Minibinder to the DAGKc domain-containing protein of Sphingomonas sp.: substitution trials

Target, DAGKc domain-containing protein (Sphingomonas sp.): MSKVQRVALLSNPQSAGSIAELPRIRAFCAEHPHVFHYEVEEAGQVGAAMRSIARIRPALLAINGGKTTVEAALTELARLSPVLPPVAVIADGKVDALRRLLERAA

Starting binder: SSETGRLYLARQNADGKVTLTPHRLHKEMDDDGEWVPTSLERETDDGEWVPTSLSELENGWIRVFID

A model of the two together, with the target as the first chain:
Amino acid sequence: MSKVQRVALLSNPQSAGSIAELPRIRAFCAEHPHVFHYEVEEAGQVGAAMRSIARIRPALLAINGGKTTVEAALTELARLSPVLPPVAVIADGKVDALRRLLERAA
Amino acid sequence: SSETGRLYLARQNADGKVTLTPHRLHKEMDDDGEWVPTSLERETDDGEWVPTSLSELENGWIRVFID
């Protein structure tokens, strides 16, 4: 089998729209086993999630969340590693944005 | 033709915290059919876009694209 690059997805949806889209994100991740989906409910949980994400050494970090979530995620990841993977934000938590991101990364 | 994209530029502060500053990047297609950055703007607290140097793309250690 070809080697498959691991993708980490951190979800902290805060808008009604992104919360409503989350089941589609989950279904997409279930169909793409190289995507490791980490869900948190608030920014305070981001640190622990990022420690788990760092252990898998993802080739790409995707974030379904707002500016504060991204800042917290990058703050923790920068503490854990001097070399950071590419990072992208999924606009409005849309599954189509995640799909497009993975297609470009391939 | 031209295109505008949104991104955050990330900066690690002296205290170790990472902060994001919203930017938009203007690109134009060159004679070889490649998209080339032509200007960069930063969003102020008032929602205004102000020019900044394209060199900020190299000085920021992370570019976070909003897709």

The structures and the binding changes described here are all computed; none has been measured in a lab.

Trial 1. F65R, on the binder's last strand, is predicted to destabilize the complex by a wide margin. In the starting design, F65 pairs with V89, on a strand of the target, through hydrogen bonds between the two backbones. With R65 the model no longer settles on a placement it trusts, so the new contacts can't be read. The swap puts a long, charged side chain where a nonpolar aromatic ring was, and that change of character probably accounts for the loss. The starting design remains the current lead.

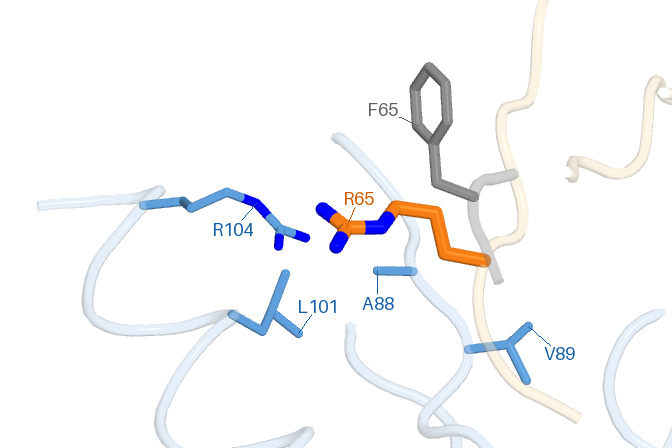
F65R, with R65 laid onto the earlier design's pose, near target residues A88, V89, L101 and R104; the old side chain is gray, the new one orange and the target blue. Only one of the repeated predictions is pictured each time, with dashes for its possible hydrogen bonds; the text counts only contacts that most of the models share.

Trial 2. I66N, one position further along the same strand, is predicted to bind far more weakly. I66 lies only lightly against the target's V89 and A91, and N66 keeps no lasting contact with either. Isoleucine is nonpolar, as are both of these target residues, while asparagine is polar, so the mismatch likely costs more than the light contact suggests. The lead is unchanged.

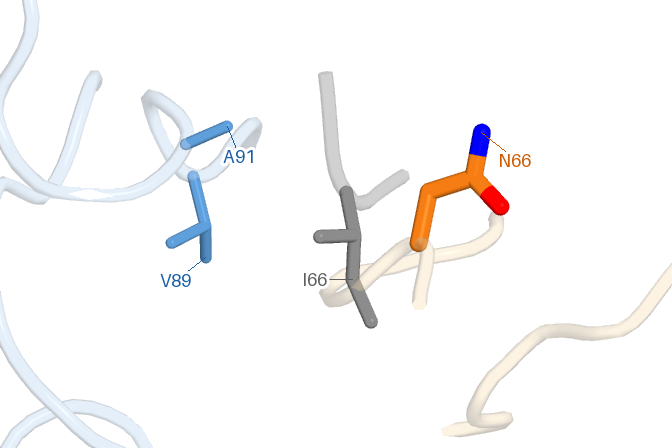
I66N beside target residues V89 and A91.

Trial 3. With L20Y, on the binder's second strand, computed binding goes down sharply. L20 sits over a helix of the target, where its side chain rests against K67, V70 and E71 and its backbone hydrogen-bonds to K67 and E71. For Y20 the model offers no placement firm enough to interpret. Tyrosine is much bulkier than leucine and carries a polar hydroxyl, and the likeliest reading is that this site has no room for it. L20 stays.

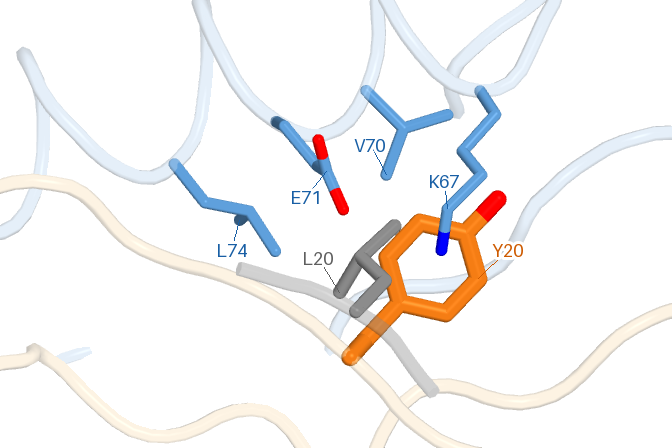
L20Y over target residues K67, V70, E71 and L74.

Trial 4. A10V, on the first strand, is predicted to diminish binding, plainly but not drastically. A10 only grazes L74 on the target helix, whereas V10 presses firmly against it. More contact therefore comes with weaker predicted binding, a reminder that a fuller contact is not always a better one. Perhaps the extra bulk is poorly accommodated here, though the contacts themselves don't show a cost. The lead keeps A10.

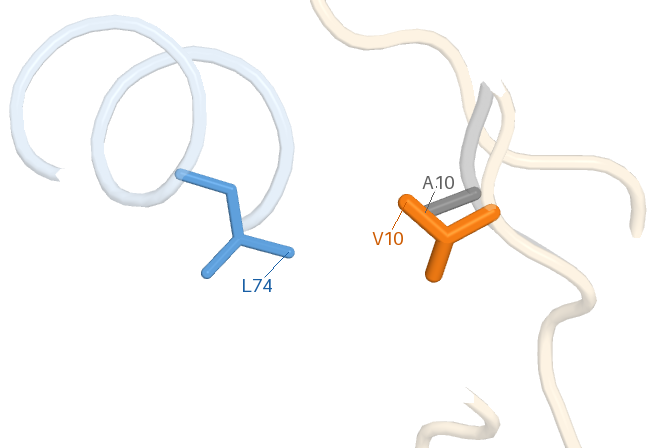
A10V next to target residue L74.

Trial 5. L20Q returns to the second strand, and predicted affinity decreases heavily. The leucine being replaced touches K67, V70 and E71 of the target and bonds to K67 and E71 through its backbone. Q20 leaves the model without a dependable placement. Glutamine is closer to leucine in size than tyrosine is, but it is polar, which suggests that the site wants a side chain that is nonpolar as well as moderate in size. L20 is kept.

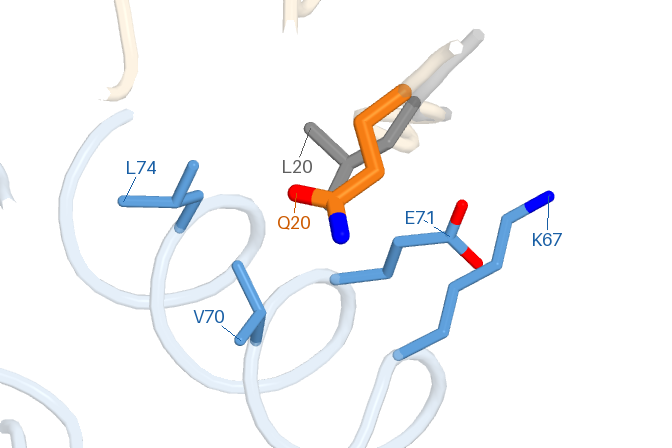
L20Q over target residues K67, V70, E71 and L74.

Trial 6. V18E, also on the second strand, is predicted to destabilize the complex severely. V18 nestles against L74 and T75 on the target helix, and its backbone hydrogen-bonds to T75. Once E18 takes its place, the modelled position is too uncertain to say which contacts survive. A probable cause is the negative charge, which has to sit where a small nonpolar side chain met the nonpolar L74. The design goes forward with V18.

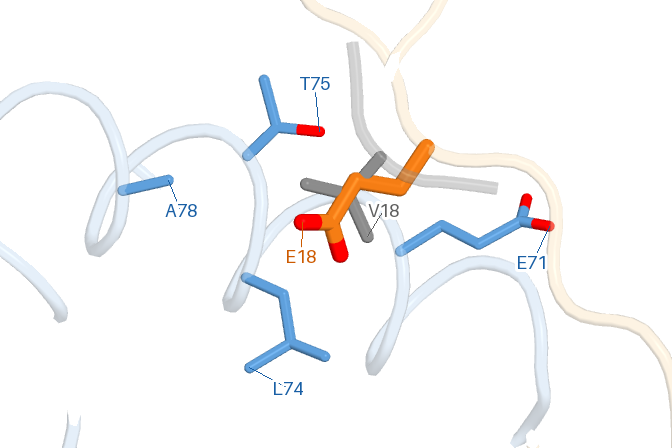
V18E, with E18 laid onto the earlier design's pose, near target residues E71, L74, T75 and A78.

Trial 7. K17T, next door on the second strand, is predicted to bind more tightly, a clear gain. K17 barely reaches T75 of the target, while T17 rests squarely against it. Threonine is shorter than lysine and uncharged, so it is probably better suited to close contact with another small side chain. K17T becomes the current lead, and T17 is carried into the trials that follow.

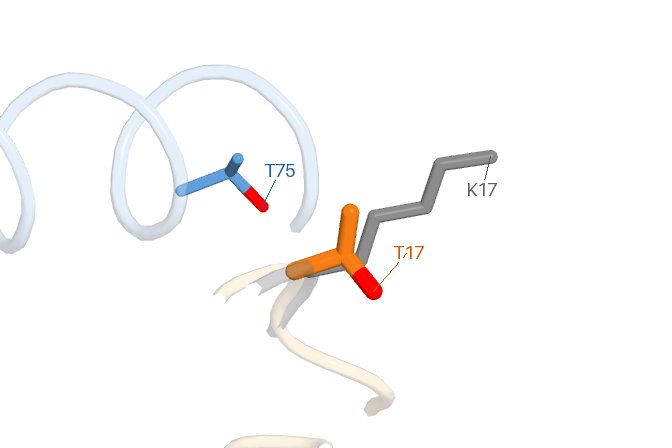
K17T beside target residue T75.

Trial 8. V64M, on the last strand, is predicted to diminish binding greatly. V64 lies against V87 and A88, on the target strand that the binder's own last strand pairs with. M64 has no reliably modelled position. Both side chains are nonpolar, so polarity is unlikely to be the issue; methionine's greater length is the more natural suspect. V64 is retained.

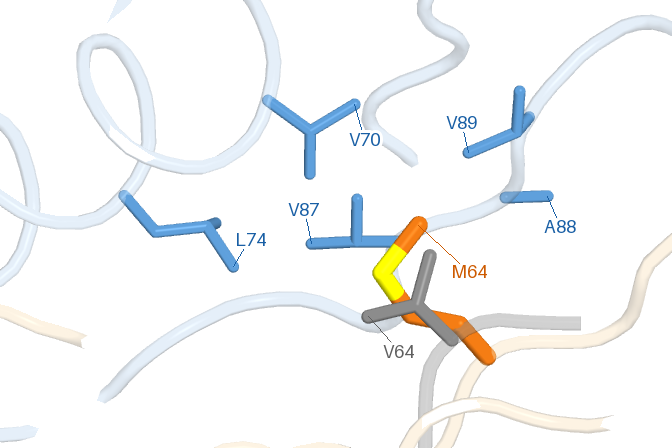
V64M near target residues V70, L74, V87, A88 and V89.

Trial 9. R6P, on the first strand, sends computed binding down by a large amount. R6 itself makes only a faint contact with A91 in a target loop, and P6 makes none that lasts. The wider damage is elsewhere in the binder: Y8 and I66 both lose their contact with the target's V89, and V64 loses A88. Proline's ring restricts the backbone, so the substitution may disturb the strand and, through it, its neighbours. The lead stays as it was.

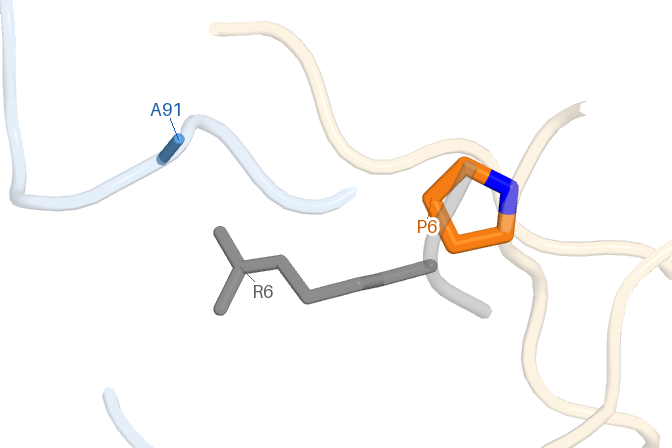
R6P near target residue A91.

Trial 10. I66L is predicted to bind much more weakly, although it swaps one nonpolar side chain for another of the same size. In the current lead I66 touches both V89 and A91 of the target; L66 keeps V89 but loses A91. Y8 also comes away from V89, and W61 from A78 and L84, while the backbone of D67 gains a hydrogen bond to R104. With size and polarity matched, the difference in branching is the likely culprit. I66 holds its place.

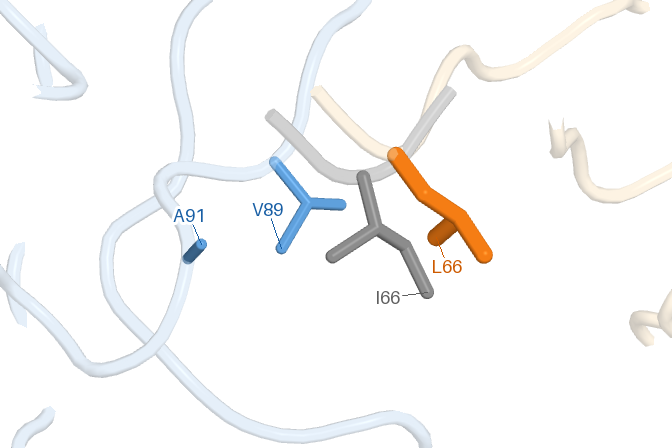
I66L beside target residues V89 and A91.

Trial 11. V18K is predicted to destabilize the complex strongly. The valine's contacts with L74 and T75 of the target, and its backbone bond to T75, are again what is at stake, and K18 can't be placed with any certainty. Lysine carries the opposite charge to the glutamate tried here before, yet the predicted loss is again large. That suggests the site disfavours a long, charged side chain of either sign. V18 stays in the lead.

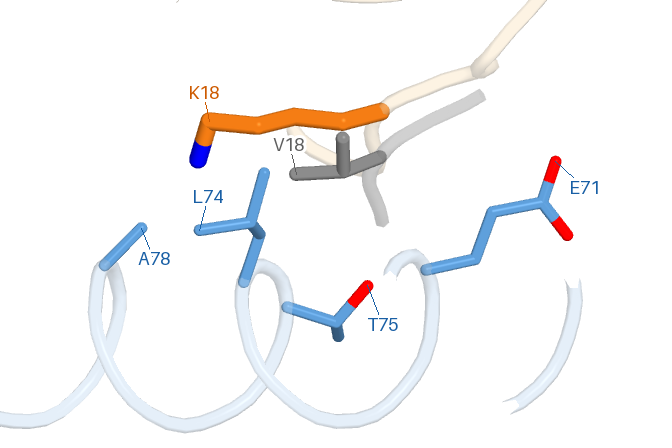
V18K, with K18 laid onto the earlier design's pose, near target residues E71, L74, T75 and A78.

Trial 12. G16D, at the start of the second strand, lowers predicted affinity by a plain margin. G16 brushes T75 of the target, and D16 does the same while also skimming R79. An acidic side chain near an arginine might be expected to help, but the contact is slight and the prediction goes the other way. Nothing in the contacts explains the loss. G16 is left in place.

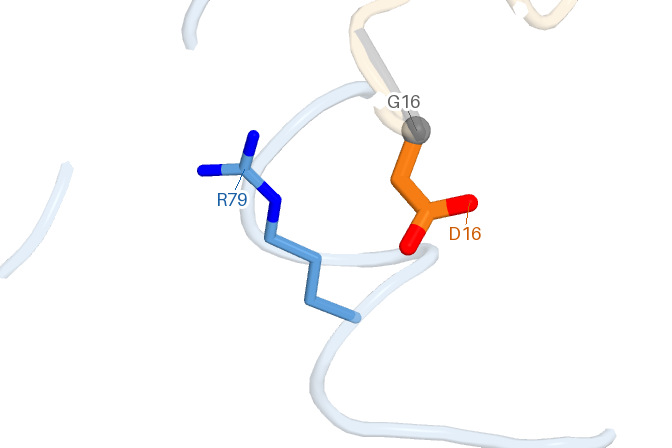
G16D near target residue R79.

Trial 13. Q12E, on the first strand, is predicted to bind far more weakly. Q12 makes just a passing contact with A78 on the target helix, and E12 has no modelled position worth reading. The two side chains are nearly the same size, so the added negative charge is the obvious difference and the probable cause, even though no listed contact shows what it upsets. The lead keeps Q12.

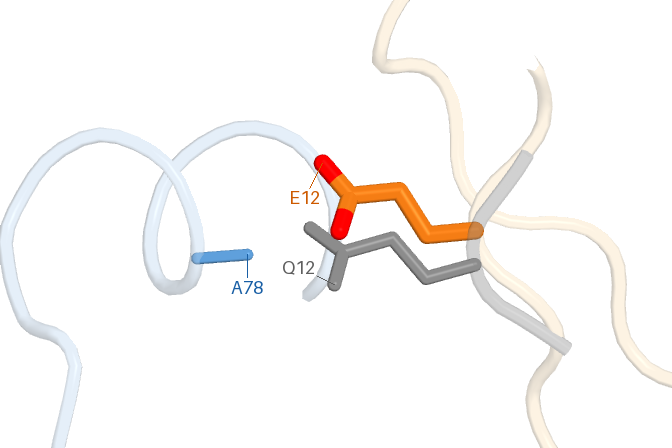
Q12E near target residue A78.

Trial 14. For A10K, predicted affinity decreases greatly. A10 has only its light touch on the target's L74, and K10 gives the model nothing it can place with confidence. Valine at this position was also predicted to weaken binding, though less severely. Both are larger than alanine, and lysine adds a charge beside a nonpolar leucine, so a small side chain seems the safer fit. A10 remains.

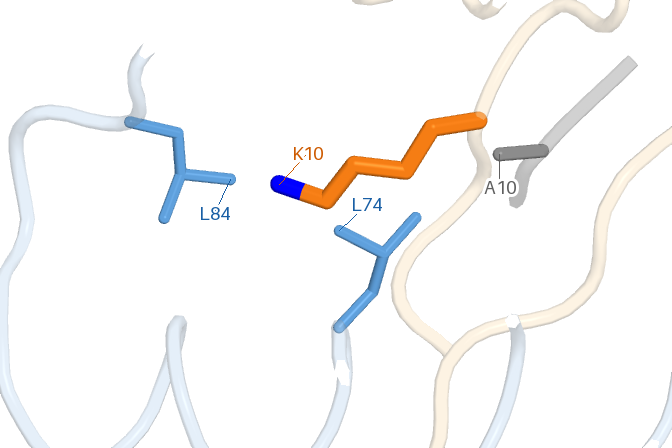
A10K near target residues L74 and L84.

Trial 15. D67I, at the binder's last residue, is predicted to stabilize the complex, another clear gain. D67 pairs with V89 of the target, backbone to backbone, and forms a salt bridge with R104. I67 gives up the salt bridge but keeps the pairing with V89, adds a backbone bond to A91, and rests its side chain against L101 on a target helix. The nonpolar contact with L101 may be worth more than the lost charge pair. D67I joins K17T in the current lead.

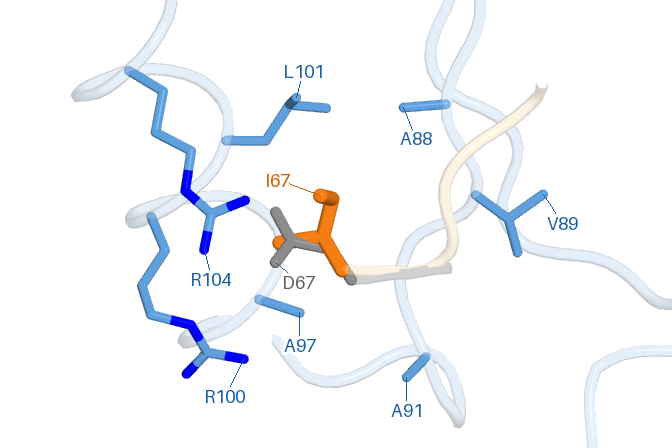
D67I among target residues A88, V89, A91, A97, R100, L101 and R104.

Trial 16. T44D, on the third strand, leaves computed binding essentially where it was. Neither T44 nor D44 has any lasting contact with the target, so a new negative charge here has little to act on. That fits a position away from the interface. The substitution is not adopted.

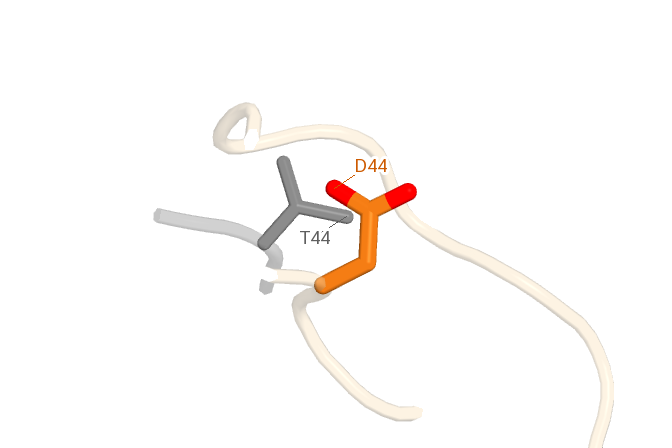
T44D, with no target residue close enough to be drawn.

Trial 17. F65N is predicted to diminish binding, though less drastically than arginine did at the same position. N65 keeps the backbone pairing with the target's V89, so that pairing alone does not secure the site. What disappears is the neighbouring contact of I66 with V89 and A91. Asparagine, like arginine, is polar, and the two results together suggest that a nonpolar side chain is preferred at 65, although F65 has no listed side-chain contact with the target. F65 is kept.

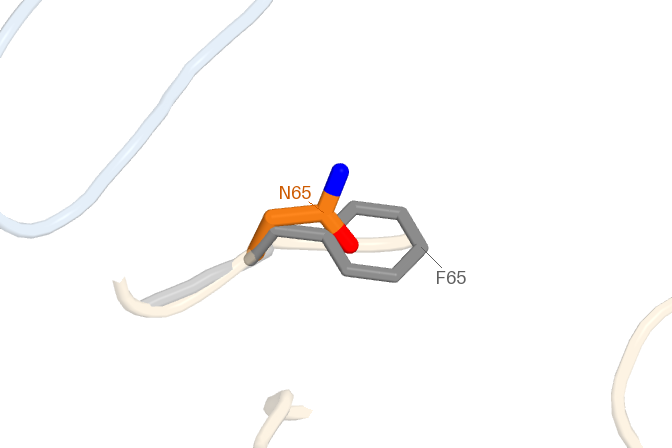
F65N, with no target residue close enough to be drawn.

Trial 18. N13K, towards the end of the first strand, is predicted to make next to no difference to binding. N13 has no steady contact with the target, and neither does K13. The added positive charge apparently finds no partner and meets no obstacle. The lead carries on with N13.

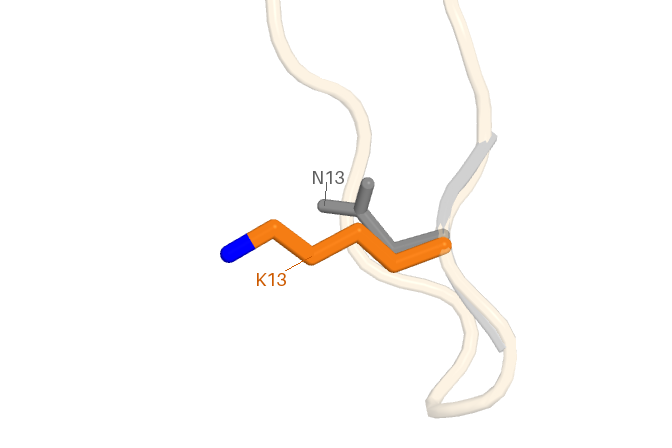
N13K, with no target residue close enough to be drawn.

Trial 19. Y8F, on the first strand, is predicted to bind more weakly, by a plain margin. Y8 lies against K67 and V89 of the target, and F8 covers the same two residues. The only chemical change is the loss of the tyrosine's hydroxyl, so that polar group presumably matters, but the listed contacts don't show how. Y8 stays.

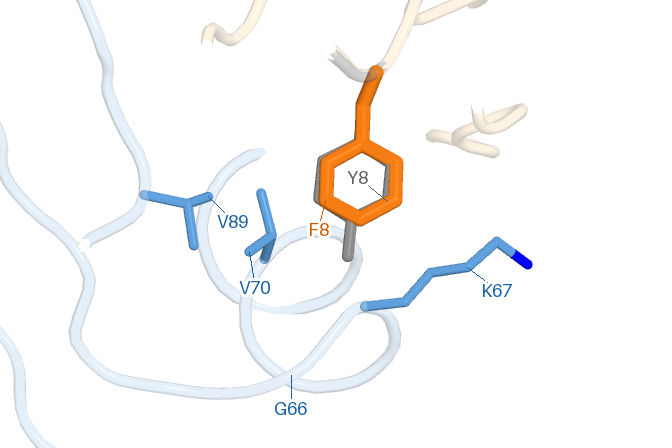
Y8F near target residues G66, K67, V70 and V89.

The best design overall is the lead that carries K17T and D67I. It is predicted to bind much more tightly than the starting design, and its interface is modelled with confidence.

Final binder: SSETGRLYLARQNADGTVTLTPHRLHKEMDDDGEWVPTSLERETDDGEWVPTSLSELENGWIRVFII

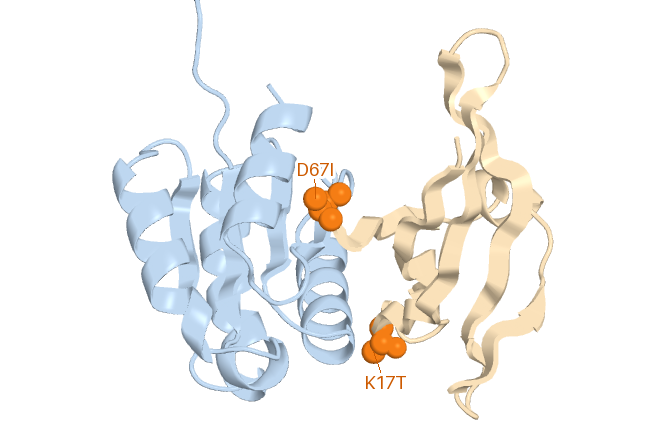
The whole final complex, with the target in pale blue, the binder in pale orange, and the side chains that differ from the start, T17 and I67, as orange spheres.

What this target wants from a binder

The predictions favor a largely nonpolar binder surface built on two strands, with the first strand in support. On the second strand, V18 and L20 face the target helix that holds K67, V70, E71, L74 and T75. Position 20 calls for a nonpolar side chain of leucine's size, since both a bulky aromatic and a polar one are predicted to fail there. Position 18 suits a compact nonpolar residue, and a charge of either sign is best avoided. At 17, a short, uncharged threonine against T75 is preferred to lysine.

The last strand runs alongside V87, A88 and V89. Valine at 64 and isoleucine at 66 look finely matched to their surroundings, because even nonpolar replacements are predicted to cost a great deal. Position 65 favors phenylalanine over the polar residues tried, for reasons the contacts only partly show. At 67, a nonpolar side chain that reaches L101 is expected to do better than an acid paired with R104, provided the backbone pairing with V89 is kept. W61 touches A78 and L84, I62 touches L84 and P22 touches K67, but none of these three was varied, so their importance is untested.

On the first strand, Y8 is best left as tyrosine, ring and hydroxyl together. Position 10 should stay small, position 12 uncharged and position 6 free of proline. Glycine is preferred to aspartate at 16, without a clear reason. Positions 13 and 44 appear tolerant of the single change tried at each, which makes them better places for adjusting other properties than for seeking affinity.

Two habits follow. A light contact is not a licence to substitute freely, as positions 6, 10 and 12 show. Nor does an added contact guarantee a gain, as valine at position 10 shows.